Biochemist: A tyrosine sits amid the largely helical site on our target, a DUF4351 domain-containing protein from Clostridium. The binder is an antibody Fv.

Target: MGKAEEELRMTDLGKSLIQEEIEKRKAELLIKMLMQKFKKVSDEYKGKIKILPEETIELIATYIFELNSVEELEKYF

Starting design: VH: EVQLVESGGGLVQPGGSLRLSCAASGFTVSNYRIHWVRQAPGKGLEWVASIFSSQGSTYYADSVKGRFTISADTSKNTAYLQMNSLRAEDTAVYYCARSQFPDGFDYWGQGTLVTVSS VL: DIQMTQSPSSLSASVGDRVTITCRASQSIYFVLAWYQQKPGKAPKLLIYSADKLESGVPSRFSGSRSGTDFTLTISSLQPEDFATYYCQQHRYNPYTFGQGTKVEIK

The predicted pose of the binder on its target:
Amino acid sequence: MGKAEEELRMTDLGKSLIQEEIEKRKAELLIKMLMQKFKKVSDEYKGKIKILPEETIELIATYIFELNSVEELEKYF
Amino acid sequence: EVQLVESGGGLVQPGGSLRLSCAASGFTVSNYRIHWVRQAPGKGLEWVASIFSSQGSTYYADSVKGRFTISADTSKNTAYLQMNSLRAEDTAVYYCARSQFPDGFDYWGQGTLVTVSS
Amino acid sequence: DIQMTQSPSSLSASVGDRVTITCRASQSIYFVLAWYQQKPGKAPKLLIYSADKLESGVPSRFSGSRSGTDFTLTISSLQPEDFATYYCQQHRYNPYTFGQGTKVEIK
Repeated sequence: MGKAEEELRMTDLGKSLIQEEIEKRKAELLIKMLMQKFKKVSDEYKGKIKILPEETIELIATYIFELNSVEELEKYF
Repeated sequence: EVQLVESGGGLVQPGGSLRLSCAASGFTVSNYRIHWVRQAPGKGLEWVASIFSSQGSTYYADSVKGRFTISADTSKNTAYLQMNSLRAEDTAVYYCARSQFPDGFDYWGQGTLVTVSS
Repeated sequence: DIQMTQSPSSLSASVGDRVTITCRASQSIYFVLAWYQQKPGKAPKLLIYSADKLESGVPSRFSGSRSGTDFTLTISSLQPEDFATYYCQQHRYNPYTFGQGTKVEIK
């Protein structure tokens, strides 16, 4: 394994770790928004939201004012 | 058992008015977005209007703004399209359909024909 | 407004052929794209929702895929009942917009 290949792998690992943190923060923000609107989100749903793809979290955030309940998110899980 | 049934189409002169109905069964209208989509003879599909009555939201295509009004009566589980100042280019089959965020339009009625001609 | 550029506008194919139809959105619509089948004199029927999800009761020979703002409907082995017009639709942003349609005809 050459130095250039190792450096590329470390760069790829760095990008992956940053992307994971962005996804975690977006999921936490969505949970806060849902708590603000609905006053409660079960621990089960919080866990499921935290593992959603980033694009799905973003889409839900754009439609949050049109949600009538947290249970409407079940179709994403 | 989900069903949408359009009615109220017919022949009308330019400048006239019609009211279309979309009677829903097998689901509660206020839990869904209800849409009107039209199709002129031999042409493609064109979205016309939408209502999400639980949120009080209505939306219109530019071609019908100011002339058409979408509404819903939850006690009758029915949506309506009031069409005023009709033009020849409004001639089409009018479909109603439903959706639930972010899914597609999963159920459609069979359509009602509106013909605007002198 | 988001333009949905659908191609081809028509195609001729034989039973058993693999058919692909494409749709390009003029800007990002996330995955909020649906595919419909319409036969003459009938209402449109939902085939695919959320870009790649197969609607209940739709044969598995239909599939959808996405790459950025490019969306594809594929029929893996065309059947006699698949001769129809197909439409894509974005419904992420108002006004909701359809592609112009693709008529699939028997060769």

Structural biologist: That is Y63. Numbering runs sequentially along each chain; HC and LC mark the binder's heavy and light chains, and unprefixed residues are the target's. Initially HC R33 and HC F101 lie against Y63, while LC Y30, LC F31 and LC V32 cover E55 and L59. Every structure and effect on binding here comes from computation, with nothing measured.

Biochemist: Is HC R33→Y + HC F101→L a gain, a loss or neutral?

Structural biologist: A predicted loss. No reliable pose emerges, so I can only note what is removed: the arginine's salt bridge to E66, and a CDR-H3 ring lying against L59 and Y63.

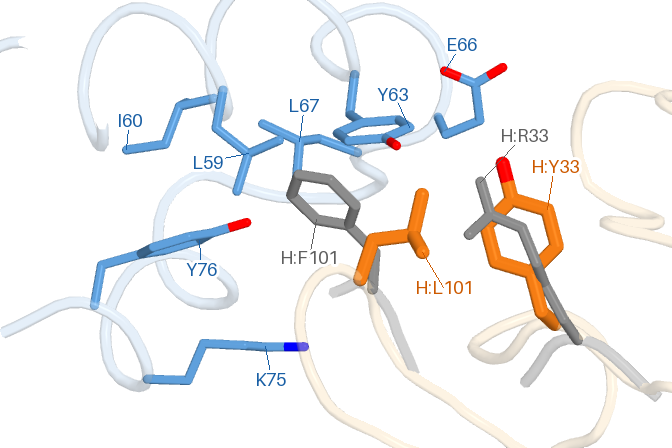
HC R33→Y + HC F101→L near Y63 and E66, with old side chains gray, new ones orange and target residues blue. Dashes in these pictures mark polar contacts in a single prediction; only those that persist from model to model count as bonds in the text.

Biochemist: Would HC D103→V + LC R92→H be worth keeping?

Structural biologist: Yes, predicted binding improves greatly. Valine rests against K75, which aspartate only grazed. In CDR-L3, histidine trades arginine's hydrogen bond to T62 for packing and hydrogen bonds with Y63, plausibly suiting its ring and hydroxyl. The pose also shifts, so credit cannot be divided. This becomes the parent sequence, on which further swaps build.

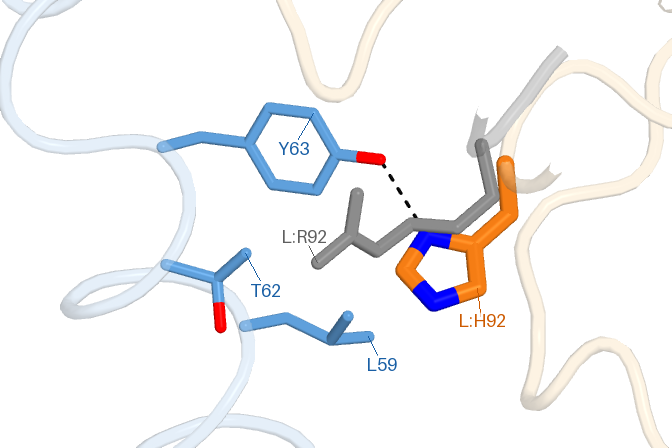
LC R92→H beside L59, T62 and Y63.

Biochemist: Does LC V32→F + LC K53→R make a stronger or weaker candidate?

Structural biologist: Much weaker, the model suggests, with no dependable pose. The valine sat against L59, where a ring may not fit; the lysine only brushed K75, Y76 and F77.

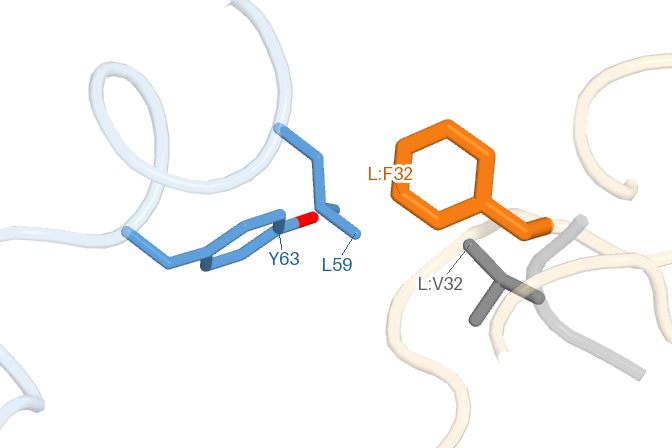
LC V32→F beside L59 and Y63.

Biochemist: How would you label HC F101→I + LC Y30→N?

Structural biologist: A computed loss. Phenylalanine spans L59, Y63 and Y76, with a backbone hydrogen bond to E66; isoleucine retains only Y63. Asparagine still touches E55 and L59, so I suspect the missing CDR-H3 ring.

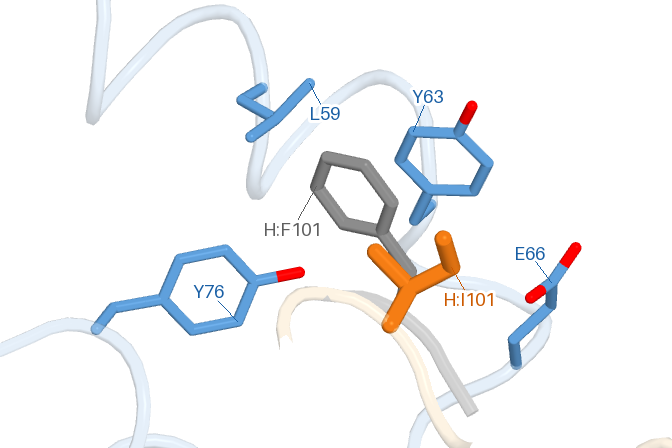
HC F101→I among L59, Y63, E66 and Y76.

Biochemist: Should we adopt HC F101→L + LC Y30→S?

Structural biologist: No, modelled binding declines. Leucine also holds only Y63. Serine hydrogen-bonds to E55 but leaves L59, apparently a poor exchange for nonpolar contact.

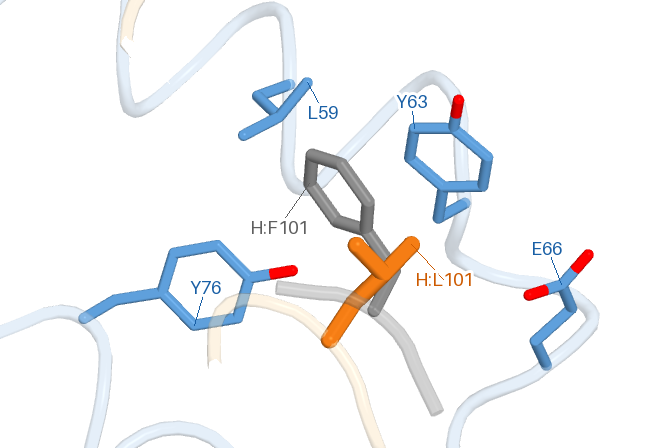
HC F101→L among L59, Y63, E66 and Y76.

Biochemist: Stronger or weaker with HC F101→R + LC V32→Q?

Structural biologist: Weaker, by prediction. Arginine hydrogen-bonds to Y63 and forms a salt bridge with E66, but abandons L59 and Y76. Glutamine keeps L59 and adds Y63. Polar groups may be poor substitutes on this greasy surface.

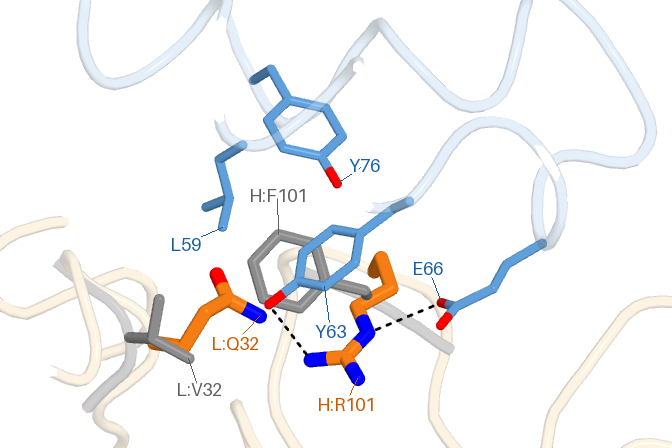
HC F101→R + LC V32→Q near L59, Y63, E66 and Y76.

Biochemist: Gain, loss or neutral for HC P102→M + LC Y30→P?

Structural biologist: A predicted gain, and the new parent sequence. The CDR-H3 proline touched K75 and Y76; methionine reaches L59, I60, Y63 and Y76, as a flexible nonpolar chain can. HC F101 leaves L59 and picks up I60 and L67. LC P30 keeps L59 but drops E55. Fuller hydrophobic packing is my inference, though neither swap is isolated.

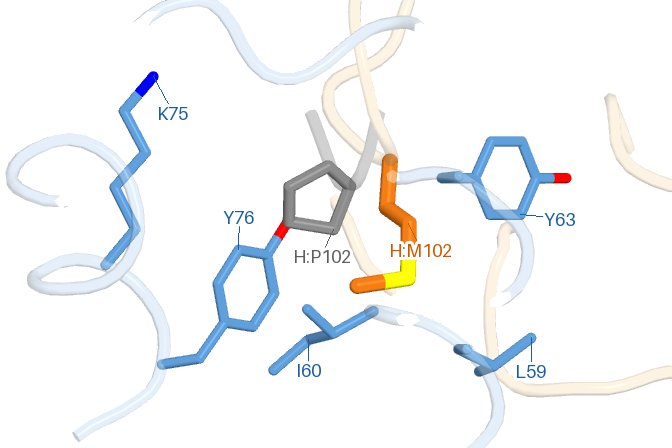
HC P102→M among L59, I60, Y63, K75 and Y76.

Biochemist: Is HC F101→W + LC S50→R worth adopting?

Structural biologist: No, expected binding falls sharply, and the pose is uncertain. Phenylalanine nestles among I60, Y63, L67, L73 and Y76, and the CDR-L2 serine hydrogen-bonds to Y76. Either larger replacement could crowd its surroundings.

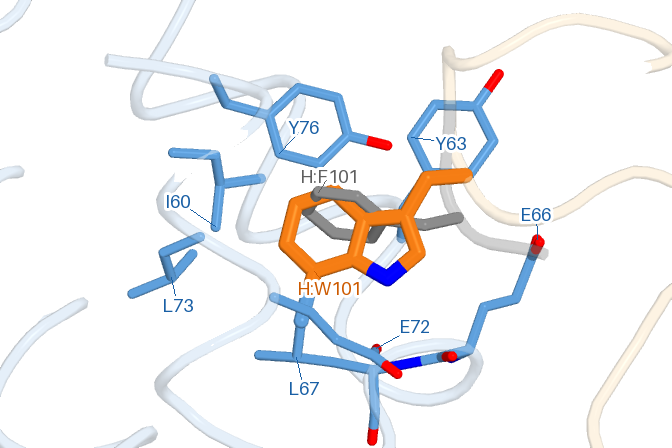
HC F101→W among I60, Y63, L67, L73 and Y76.

Biochemist: Would HC Y32→Q + LC F31→Y be stronger or weaker?

Structural biologist: Neither; it is predicted to be about equivalent, so the parent sequence stays. HC position 32 hardly reaches N68 either way. Tyrosine preserves the packing on E55, T56 and L59 and adds a hydrogen bond to T56, perhaps offset by those CDR-H3 loses to E66, N68 and E72.

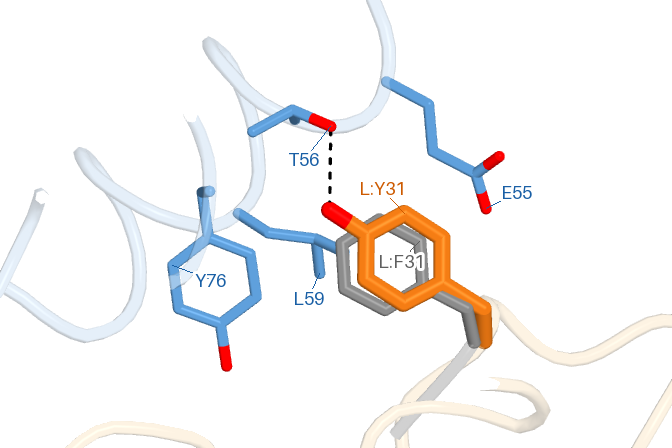
LC F31→Y beside E55, T56 and L59.

Biochemist: What label goes on HC F52→R + LC F31→L?

Structural biologist: Loss, as computed. In CDR-H2, arginine keeps E66 but loses F65. Leucine keeps only its packing on E55, giving up T56, L59 and a backbone hydrogen bond. Both rings probably supply breadth that their replacements lack.

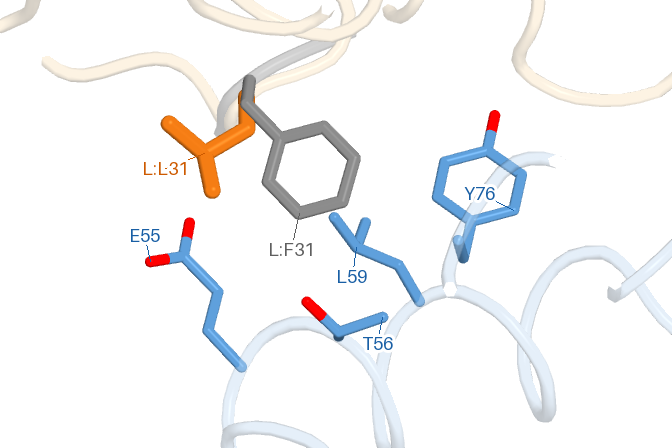
LC F31→L beside E55, T56 and L59.

Biochemist: Would you keep HC Q55→K + HC F101→E?

Structural biologist: No, predicted binding drops steeply, with no trustworthy pose. The glutamine lay against F65. Glutamate would put a charge among hydrophobic residues and near E66, likely a costly placement.

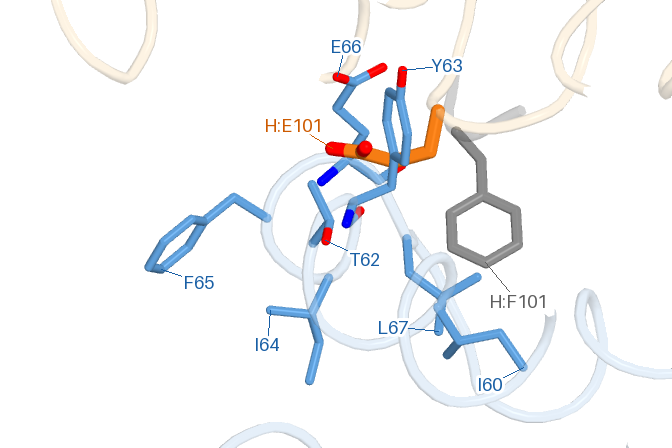
HC F101→E laid onto the parent sequence's pose, near I60, Y63, E66 and L67.

Biochemist: Is HC V103→M + LC Y49→F a stronger or weaker candidate?

Structural biologist: Stronger in the model, so both swaps enter the parent sequence. Valine by now only skims K75 and Y76; the longer methionine lies against E72 and K75, presumably along their aliphatic stems. The framework ring at LC position 49 touches K75 with or without its hydroxyl. HC F101 also gains a backbone-to-backbone hydrogen bond with E66.

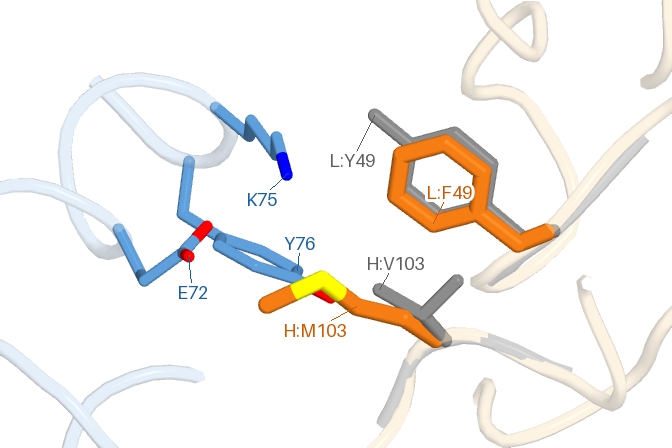
HC V103→M + LC Y49→F near E72, K75 and Y76.

Biochemist: How do you classify LC S50→P + LC K53→R?

Structural biologist: A large predicted loss. Both original residues engage Y76. Proline lacks serine's hydroxyl and makes no lasting contact, while arginine turns to the K75 backbone. Releasing Y76 may be the cost, though CDR-H3 loses contacts too.

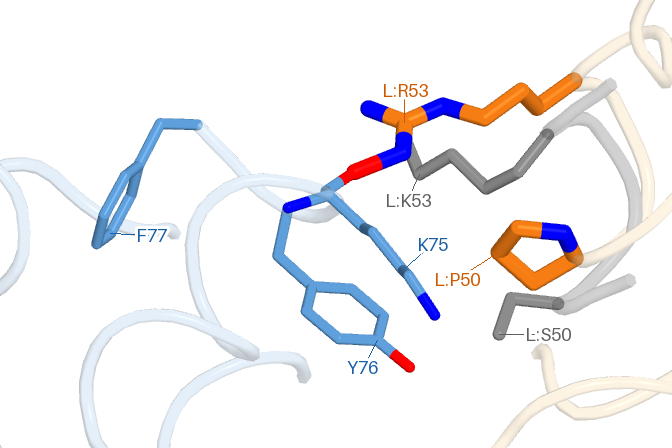
LC S50→P + LC K53→R near K75, Y76 and F77.

Biochemist: Does HC F52→W + HC F101→Y merit keeping?

Structural biologist: No, computed binding declines greatly. Tryptophan still meets F65 and E66, and tyrosine keeps the hydrophobic neighbors. The backbone-to-backbone bond with E66 goes, as does HC Q100's hydrogen bond to N68, but the contacts hardly explain so large a drop.

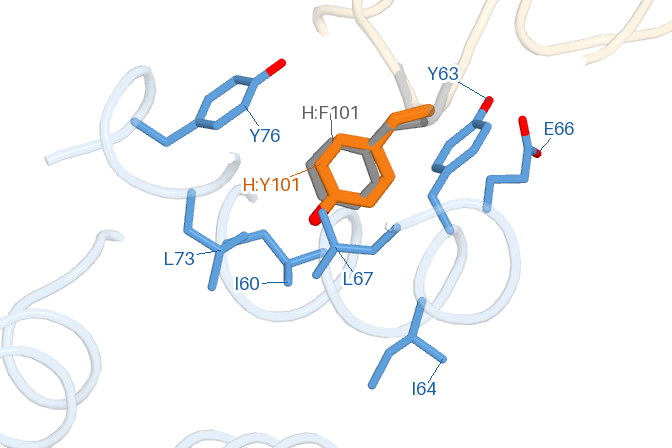
HC F101→Y among I60, Y63, E66, L67, L73 and Y76.

Biochemist: Stronger or weaker for HC F101→L + LC P30→V?

Structural biologist: Far weaker, by prediction. Leucine touches Y63, E66 and L67 but misses I60, L73 and Y76, and HC M102 loses I60 too. Valine keeps L59 and adds E55, so an underfilled pocket under CDR-H3 seems the likelier cause.

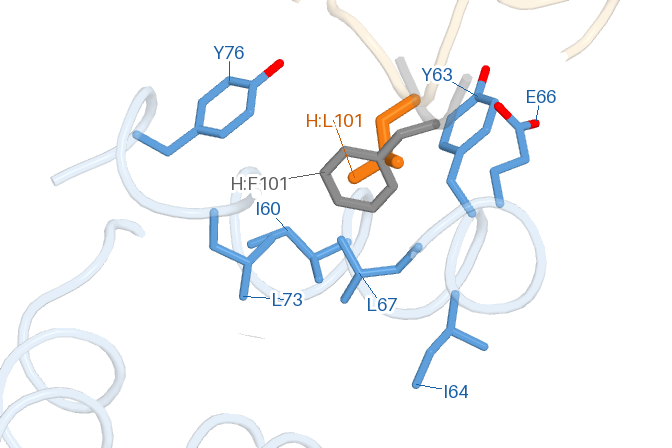
HC F101→L among I60, Y63, L67, L73 and Y76.

Biochemist: And is HC F52→Y + LC F31→K a gain, a loss or neutral?

Structural biologist: A modelled loss. Tyrosine exchanges packing on F65 for a hydrogen bond to its backbone. Lysine keeps E55 and L59 and hydrogen-bonds to T56, but loses the T56 packing and the backbone bond to E55. The new polar contacts apparently fail to replace the old fit.

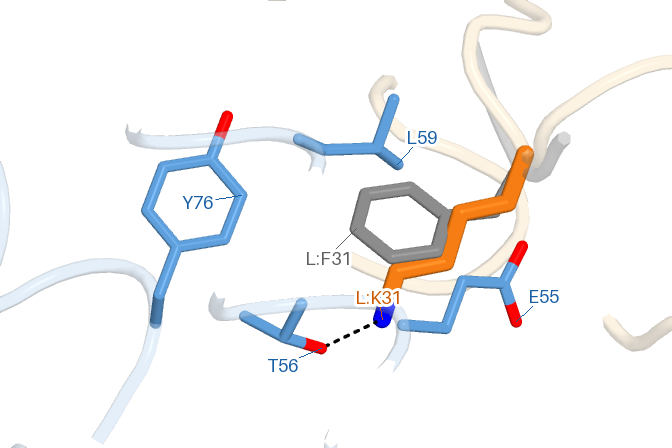
LC F31→K beside E55, T56 and L59.

Biochemist: Which design comes out best overall?

Structural biologist: The one carrying HC P102→M + HC D103→M + LC Y30→P + LC Y49→F + LC R92→H. It is predicted to bind far better than the start, with a confidently modelled interface.

Final design: VH: EVQLVESGGGLVQPGGSLRLSCAASGFTVSNYRIHWVRQAPGKGLEWVASIFSSQGSTYYADSVKGRFTISADTSKNTAYLQMNSLRAEDTAVYYCARSQFMMGFDYWGQGTLVTVSS VL: DIQMTQSPSSLSASVGDRVTITCRASQSIPFVLAWYQQKPGKAPKLLIFSADKLESGVPSRFSGSRSGTDFTLTISSLQPEDFATYYCQQHHYNPYTFGQGTKVEIK

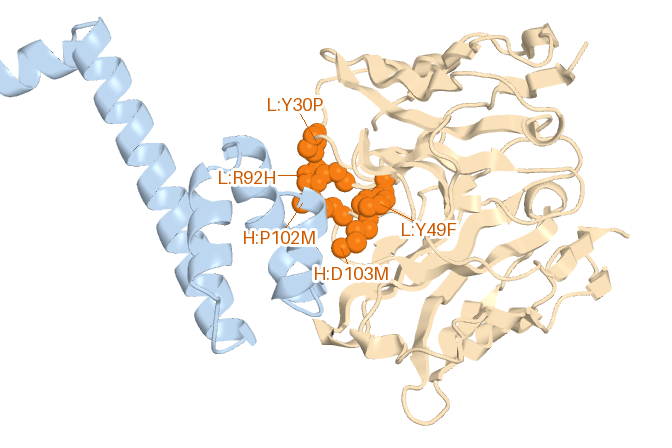
The whole final complex, target pale blue and binder pale orange, with side chains that differ from the start as orange spheres.

Biochemist: So what does this target want?

Structural biologist: The predictions favor a nonpolar CDR-H3: phenylalanine at HC 101 among I60, Y63, L67, L73 and Y76, methionine at HC 102 reaching L59 and I60, and another at HC 103 along E72 and K75. Around it, they favor LC H92 on Y63, small LC S50 and LC K53 on Y76, compact LC P30 and LC V32 on L59, an aromatic ring at LC 31, and HC F52 against F65. Salt bridges from HC R33 to E66 and LC R66 to E55 flank that core.

They disfavor replacing HC F101 with anything tried, whether aliphatic, charged or a larger aromatic, as well as bulk at LC 32 or LC 50 and trading ring packing for polar contacts. Because the swaps all come in pairs, each single-position preference remains an inference.